The surface this nanobody covers is a stretch of helices and the strands and loops beside them, with nonpolar patches set among polar side chains. It belongs to an Mce-associated membrane protein from Pseudonocardia.

Target sequence: MYADFFRVSQDANAAPTARDWTAELRQLARGQALDAAVLDVQNYASLSARVDGRLGQAPAVDPAVPATNDKVSVLDCLDATGVRVLTADGRQLGDQANQSPRYRYRAEVVRDGDRWWVERAIPAPEEPC

Starting nanobody: DVQLVESGGGLVNPGGSLRLSCAASGRTISDYAMGWFRQAPGKEREFVVAIFWDGSTNDAVSLEGRFTISRDNAKNTVYLQINSLRPEDTAVYYCASQDVSSIRPIVHPFANAYWGQGTLVTVSS

Predicted starting complex, target first:
Amino acid sequence: MYADFFRVSQDANAAPTARDWTAELRQLARGQALDAAVLDVQNYASLSARVDGRLGQAPAVDPAVPATNDKVSVLDCLDATGVRVLTADGRQLGDQANQSPRYRYRAEVVRDGDRWWVERAIPAPEEPC
Amino acid sequence: DVQLVESGGGLVNPGGSLRLSCAASGRTISDYAMGWFRQAPGKEREFVVAIFWDGSTNDAVSLEGRFTISRDNAKNTVYLQINSLRPEDTAVYYCASQDVSSIRPIVHPFANAYWGQGTLVTVSS
């Protein structure tokens, strides 16, 4: 579930207006994670912007947060080296020169009935890894 | 310096309505994503509603459409209309403005936003 959520989120960032990403994300996430992912896509669409490149990942179950039958916490390390946020005319957004290229990302995946959902998805860009 | 000043909070009865204001200085609000968040006692700050560059809006899935954002570009002010107020809406409400320099992949526009100091809304129980 986490891997699918992250993949769809990256696909949405890469082509924000290509299709109804909210409908696809709604099948994988809920709560804060859904709100955050939809805000992210809608922001890029409103700016006529997209993400060029794919983030590296190193997801693992967070050892500091005990898993339960209904909740798993994921700790990931994203690698944005060579990844850019570009407007339609090719202008780069954000101040990448002053940003760590690798940063932490935390997610909570919860079970409700027979389904798993990404409930929380919290980037920590000030926390390098 | 970007400054956001919320106002319009207060004590209201359940079922009532309230309009909050966020007066901005140091930037033209129509050039940025603007949003409202809230923080109830003992809870994390949560997303309420946002308005984007193109005037499109998005509200939090759980809030059932009771919260409407609007903006008045001539006054450089963003509004939050809250209808059908419930005791669980009691919170400090914060205005947020996107920081474009902090844009990163998979990081939503308000993660490193400029924030106001907040305005308290109390709904009697």

Every structure here is predicted, and every outcome is computed from those models rather than measured. Numbering runs sequentially along each chain, not by an antibody scheme. Each round makes replacements in the reference, the best binder so far.

What does R to V at position 104, in the binder's CDR3, do?

Result: Predicted affinity falls, and the starting design remains the reference. Arginine hydrogen-bonds to target Q99, the backbone of S100 and, through its own backbone, Y44. Valine keeps only the packing against target Q99 and Y103, and its short, branched side chain may suit this partly polar spot poorly.

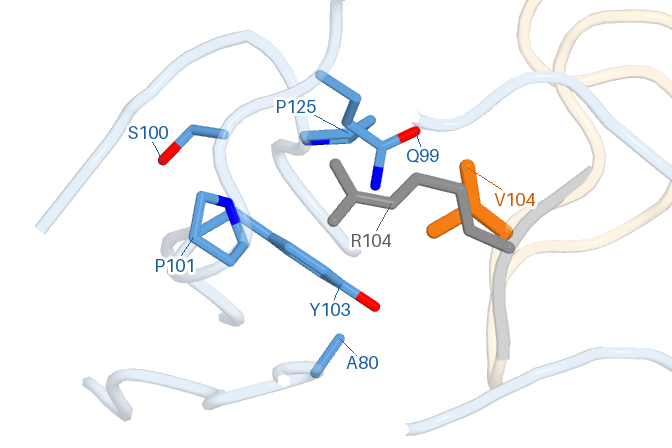
R to V at position 104, with the old side chain gray, the new one orange, and target residues including Q99, S100 and Y103 blue. Throughout, dashed lines are the polar contacts of just the one model drawn; the text counts only contacts that most of the models share.

How does A to G at position 33, in CDR1, fare?

Result: The modelled interaction gets weaker, so alanine stays. It only grazes target N43, but with glycine, binder I106 loses target Q10 and binder F110 loses target L39. The methyl group may help support the binding loops.

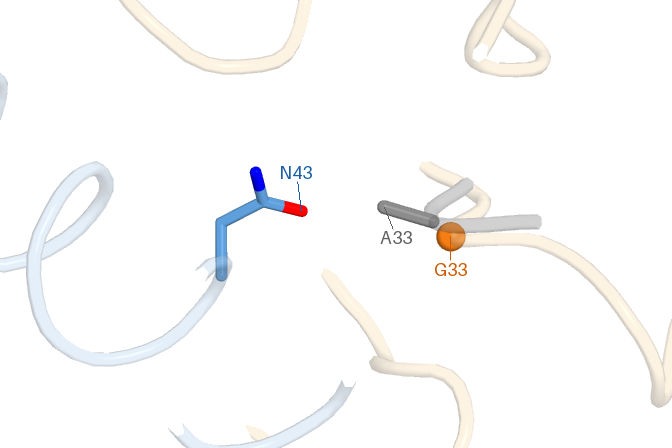
A to G at position 33, beside target N43.

What follows from S to P at position 56, N to D at position 58 and I to Y at position 103?

Result: The predicted effect is strongly negative, and none is kept. In the reference, CDR2 residues S56 and N58 hydrogen-bond to target Q42, while CDR3's I103 rests on target V85 and L93. The variant cannot be placed reliably, so its contacts offer no explanation.

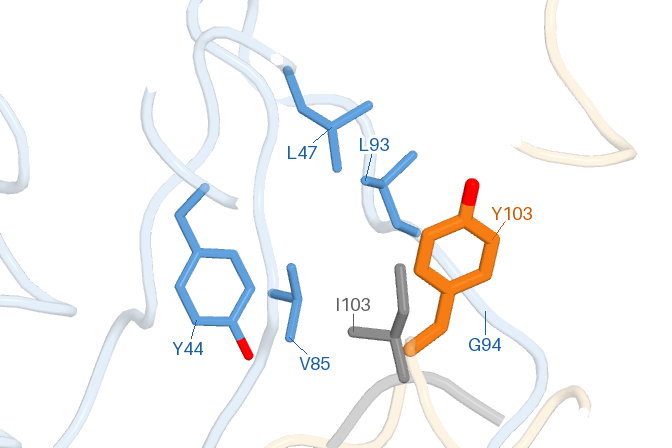
I to Y at position 103, near target Y44, V85 and L93.

And F to N at position 52 with F to Y at position 110?

Result: Predicted affinity falls sharply, and the reference stands. Both phenylalanines lie against target L39, and binder F52 also covers target Q42, N43 and S46. Making this aromatic cover more polar may be costly, but the variant's placement is uncertain and the replacements cannot be separated.

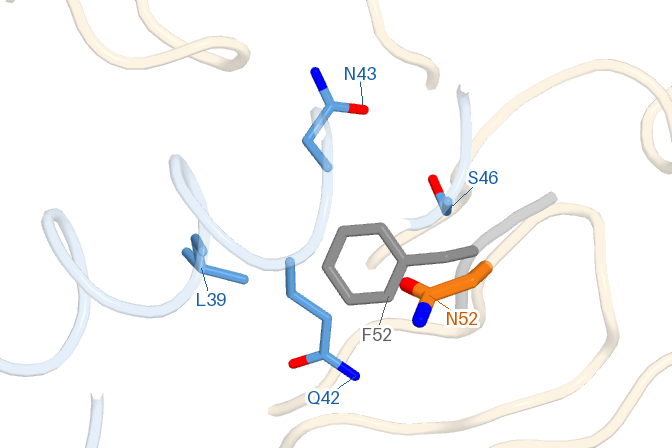
F to N at position 52, overlaid on the reference pose by target L39, Q42, N43 and S46.

What about N to D at position 58, I to L at position 103 and F to Q at position 110?

Result: The modelled interaction gets much weaker, and the set is dropped. The original residues meet target Q42, the V85 and L93 patch, and L39, respectively. No dependable arrangement emerges for the variant, leaving the cause open.

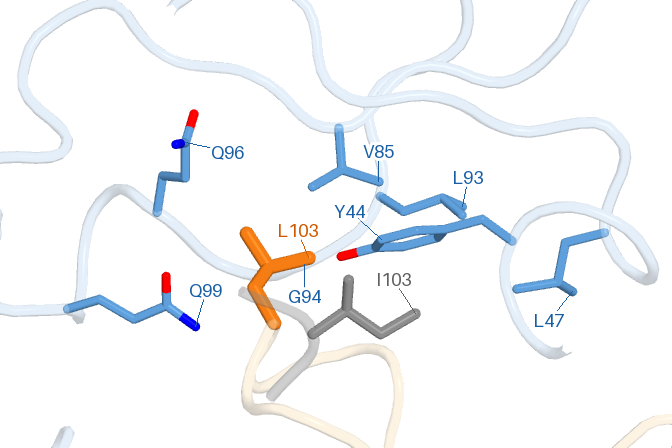
I to L at position 103, superimposed on the reference pose near target V85 and L93.

Does W to A at position 53, in CDR2, make a difference?

Result: Predicted affinity rises, and this design becomes the reference. Tryptophan leans on target L47, whereas alanine merely brushes S46 and L47. The contacts do not explain the gain, though the large ring may be awkward to accommodate.

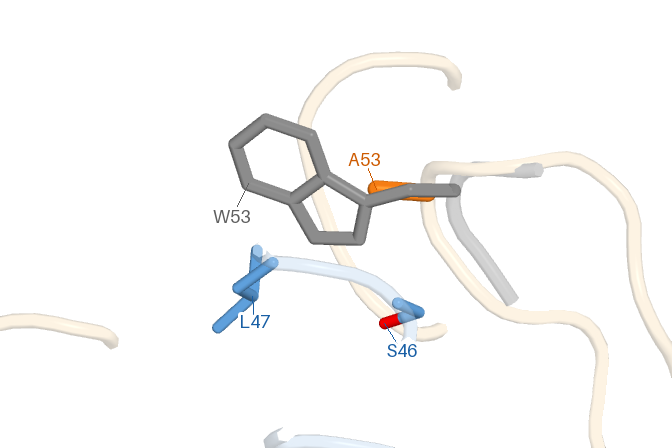
W to A at position 53, next to target S46 and L47.

What comes of Y to H at position 32, A to V at position 53 and N to S at position 58?

Result: The predicted effect is positive, and all three enter the reference. Valine restores packing on target L47 with a compact side chain, and serine keeps the hydrogen bond to target Q42. Neither residue at binder position 32 makes lasting contact, and binder Q98 loses its bond to target N43. Valine is a plausible contributor, but the round does not isolate it.

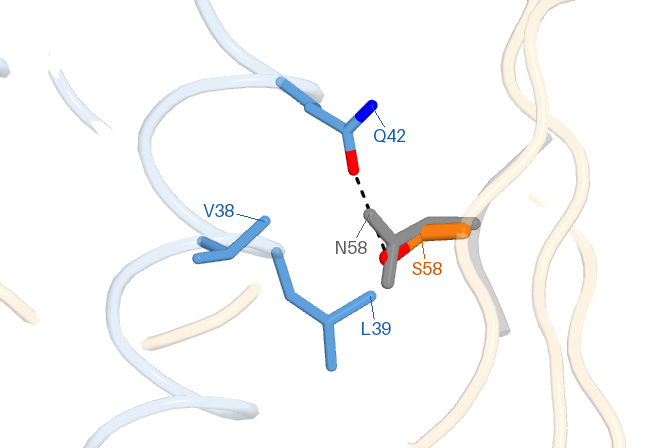
N to S at position 58, with target V38, L39 and Q42.

How do S to W at position 58 and I to N at position 106 play out?

Result: The modelled interaction gets stronger, and both carry forward. Tryptophan trades the bond to target Q42 for one to D35 and lays its ring against T22 and V38. Binder framework residue V61 gains packing on target G31, L34 and D35. In CDR3, asparagine gives up packing on target Q10 and Y105, keeps F6 and L55, and hydrogen-bonds to S9 and N13, polar partners suited to an amide. Either replacement, or both, could account for the gain.

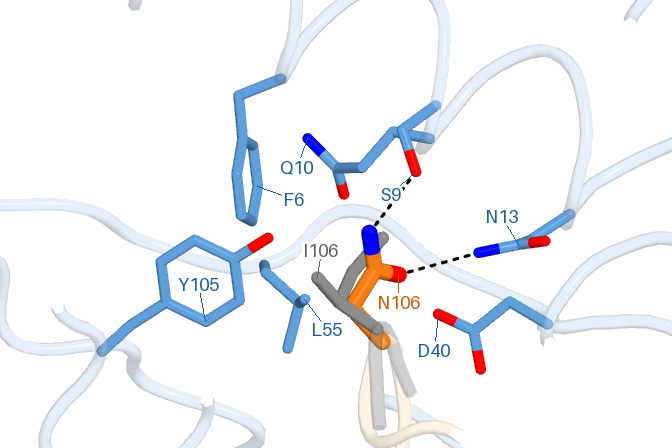
I to N at position 106, among target F6, S9, N13 and L55.

What happens with D to S at position 54, S to G at position 101 and N to I at position 106?

Result: Predicted affinity falls, leaving the reference unchanged. Serine adds hydrogen bonding to target S46, glycine adds a backbone bond to target Q99, and isoleucine recovers its earlier packing but loses the bond to target S9. Binder S56 and T57 also lose their bonds to target Q42, so the losses may outweigh the gains.

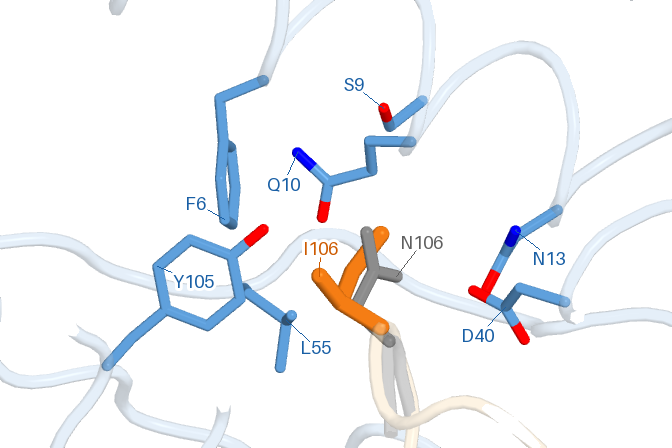
N to I at position 106, with target S9, Q10, N13 and Y105.

Where do T to K at position 57, P to L at position 105 and N to Y at position 112 lead?

Result: The predicted effect is heavily negative, and all are discarded. Proline nestles against target V51, L55, V83 and V85, while leucine hardly reaches target Y103. Binder positions 57 and 112 lose their hydrogen bonds to target Q42 and E126, respectively. With several sites disturbed, no single cause can be named.

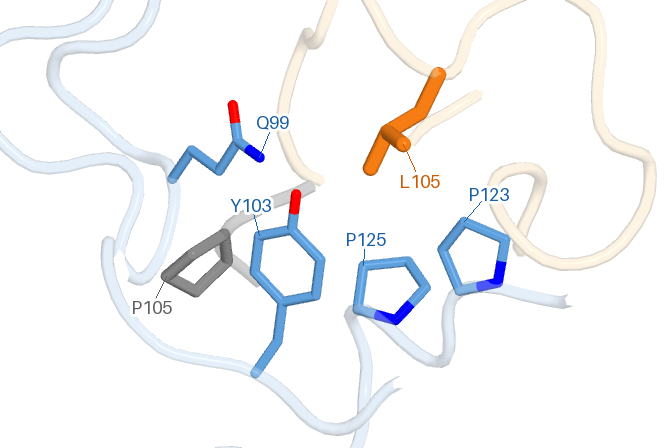
P to L at position 105, with the old binder overlaid on the new pose near target Q99, Y103 and P123.

What is the effect of V to W at position 53, W to N at position 58 and N to I at position 106?

Result: The modelled interaction gets far weaker, so the reference holds. These starting residues bring back the bond from position 58 to target Q42, but forfeit the tryptophan's contacts with target T22, V38 and D35 and the asparagine's bonds to target S9 and N13. The reversal agrees with the earlier gains without apportioning them.

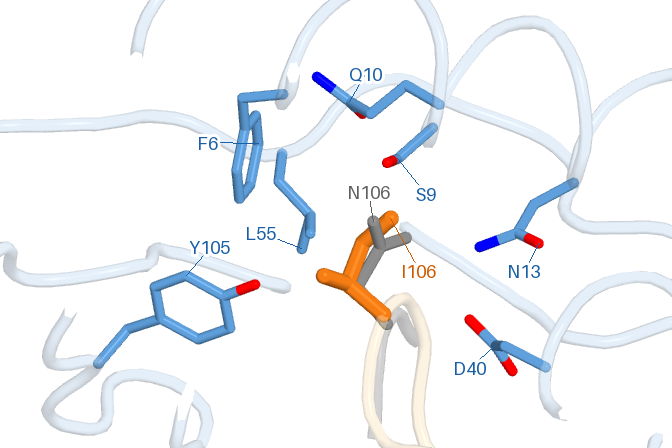
N to I at position 106, facing target F6, S9, N13 and L55.

How does the binder take A to I at position 33, F to I at position 52 and R to V at position 104?

Result: Predicted affinity falls steeply, and nothing carries forward. Binder I33 gains packing on target N43, but I52 retains only target Q42 from the broad area its predecessor covers, and V104 again lacks arginine's hydrogen bonds. That valine is unfavorable alone, and losing the aromatic ring may add to the cost.

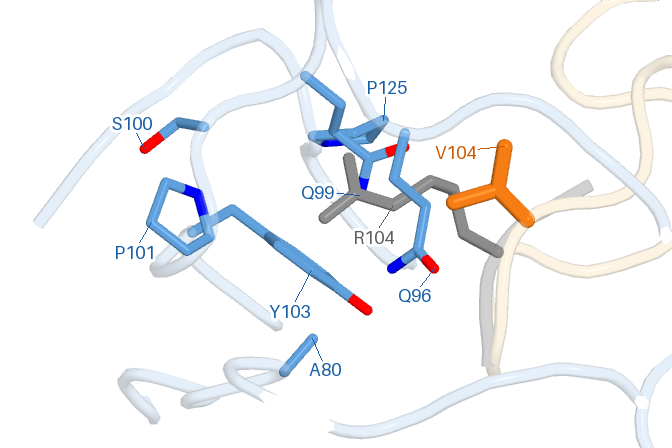
R to V at position 104, near target Q99, S100 and Y103.

What does P to L at position 109, in CDR3, bring?

Result: The predicted effect is negative, and proline stays. Leucine still touches target L39 and N43 and adds a backbone bond to D40. However, binder H108 loses its own bond to target D40, and binder F52 and F110 lose some packing. Proline's rigid ring may keep its neighbors aligned.

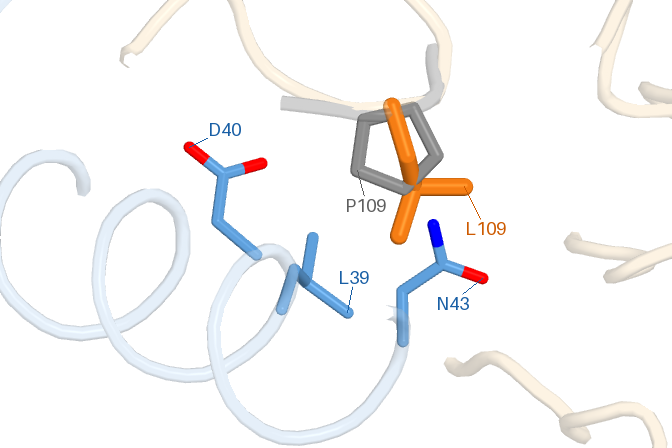
P to L at position 109, against target L39, D40 and N43.

And S to P at position 101, in the same loop?

Result: Predicted affinity is essentially unchanged, so the reference keeps serine. Both residues bond backbone to backbone with target D95, which may explain why the side chain matters little. Proline's added backbone bond to target Q99 brings no evident benefit.

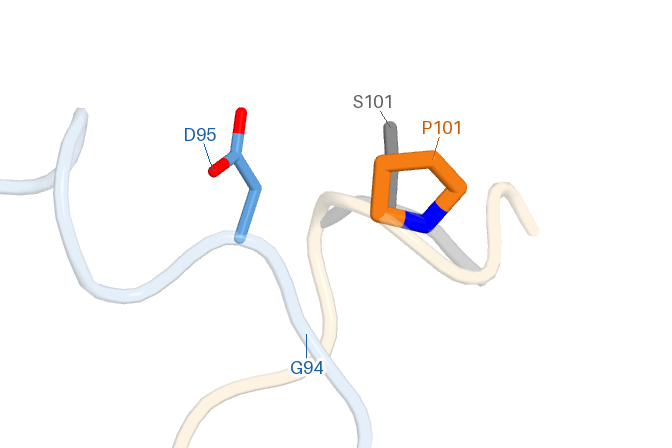
S to P at position 101, beside target G94 and D95.

What if P to R at position 105 accompanies P to L at position 109?

Result: The modelled interaction gets weaker, and both prolines are retained. The charged arginine finds no stable contact, abandoning the nonpolar patch around target V51 and V83, while leucine makes the same contacts as before. Since that leucine is unfavorable alone, arginine's share is unclear.

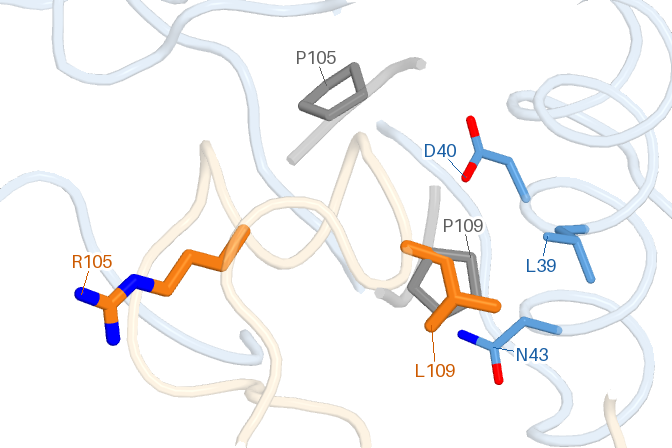
P to R at position 105 and P to L at position 109, with the old binder superimposed on the new pose by target L39, D40 and N43.

How does N to Y at position 112 do by itself?

Result: The predicted effect is large and negative, so asparagine remains. In the reference, this CDR3 residue hydrogen-bonds to target E126. Tyrosine may be too bulky here, though the variant's position is too uncertain to confirm that.

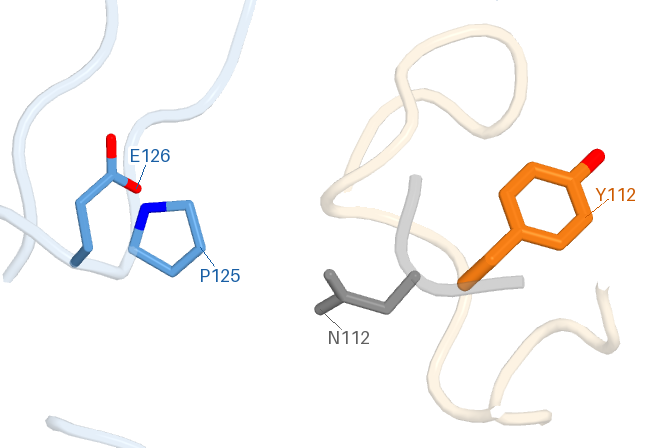
N to Y at position 112, near target P125 and E126.

What do R to Q at position 104 and N to K at position 106 do together?

Result: The modelled interaction holds about level, and the reference is kept. Glutamine preserves packing on target Q99 and Y103 without arginine's hydrogen bonds. Lysine lies along target F6, L55, L78 and Y105 and bonds to S9 and Y105, possibly compensating. Binder N112 loses its bond to target E126, suggesting that this bond is not essential.

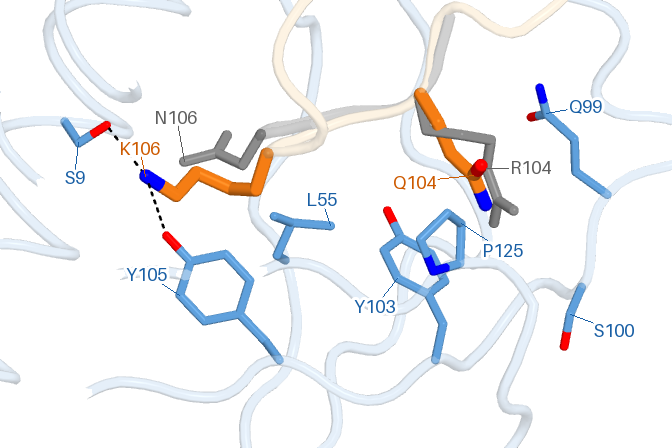
R to Q at position 104 and N to K at position 106, with target S9, L55, Q99, Y103 and Y105.

The best design overall carries Y to H at position 32, W to V at position 53, N to W at position 58 and I to N at position 106. Its predicted affinity is far above the start's, and its interface is modelled with confidence.

Final sequence: DVQLVESGGGLVNPGGSLRLSCAASGRTISDHAMGWFRQAPGKEREFVVAIFVDGSTWDAVSLEGRFTISRDNAKNTVYLQINSLRPEDTAVYYCASQDVSSIRPNVHPFANAYWGQGTLVTVSS

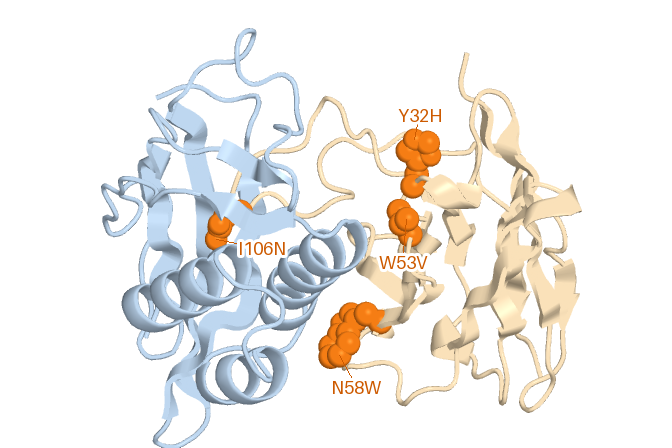
The final complex, with the target pale blue, the binder pale orange and side chains that differ from the start as orange spheres.

What, then, does this target want from a binder?

Along the target helix from D35 to L47, the predictions favor aromatic residues at binder positions 52, 58 and 110, a compact nonpolar residue at 53, and hydrogen bonds from 56 and 57 to target Q42. In CDR3, they favor isoleucine at 103 and proline at 105 against the nonpolar surface around target V85, a long polar side chain at 104, and a residue at 106 that can both pack and hydrogen-bond. Several of these preferences rest on combined replacements and are tentative.

Single replacements give the clearest predictions of what to avoid in the binder: glycine at 33, tryptophan at 53, valine at 104, leucine at 109 and tyrosine at 112.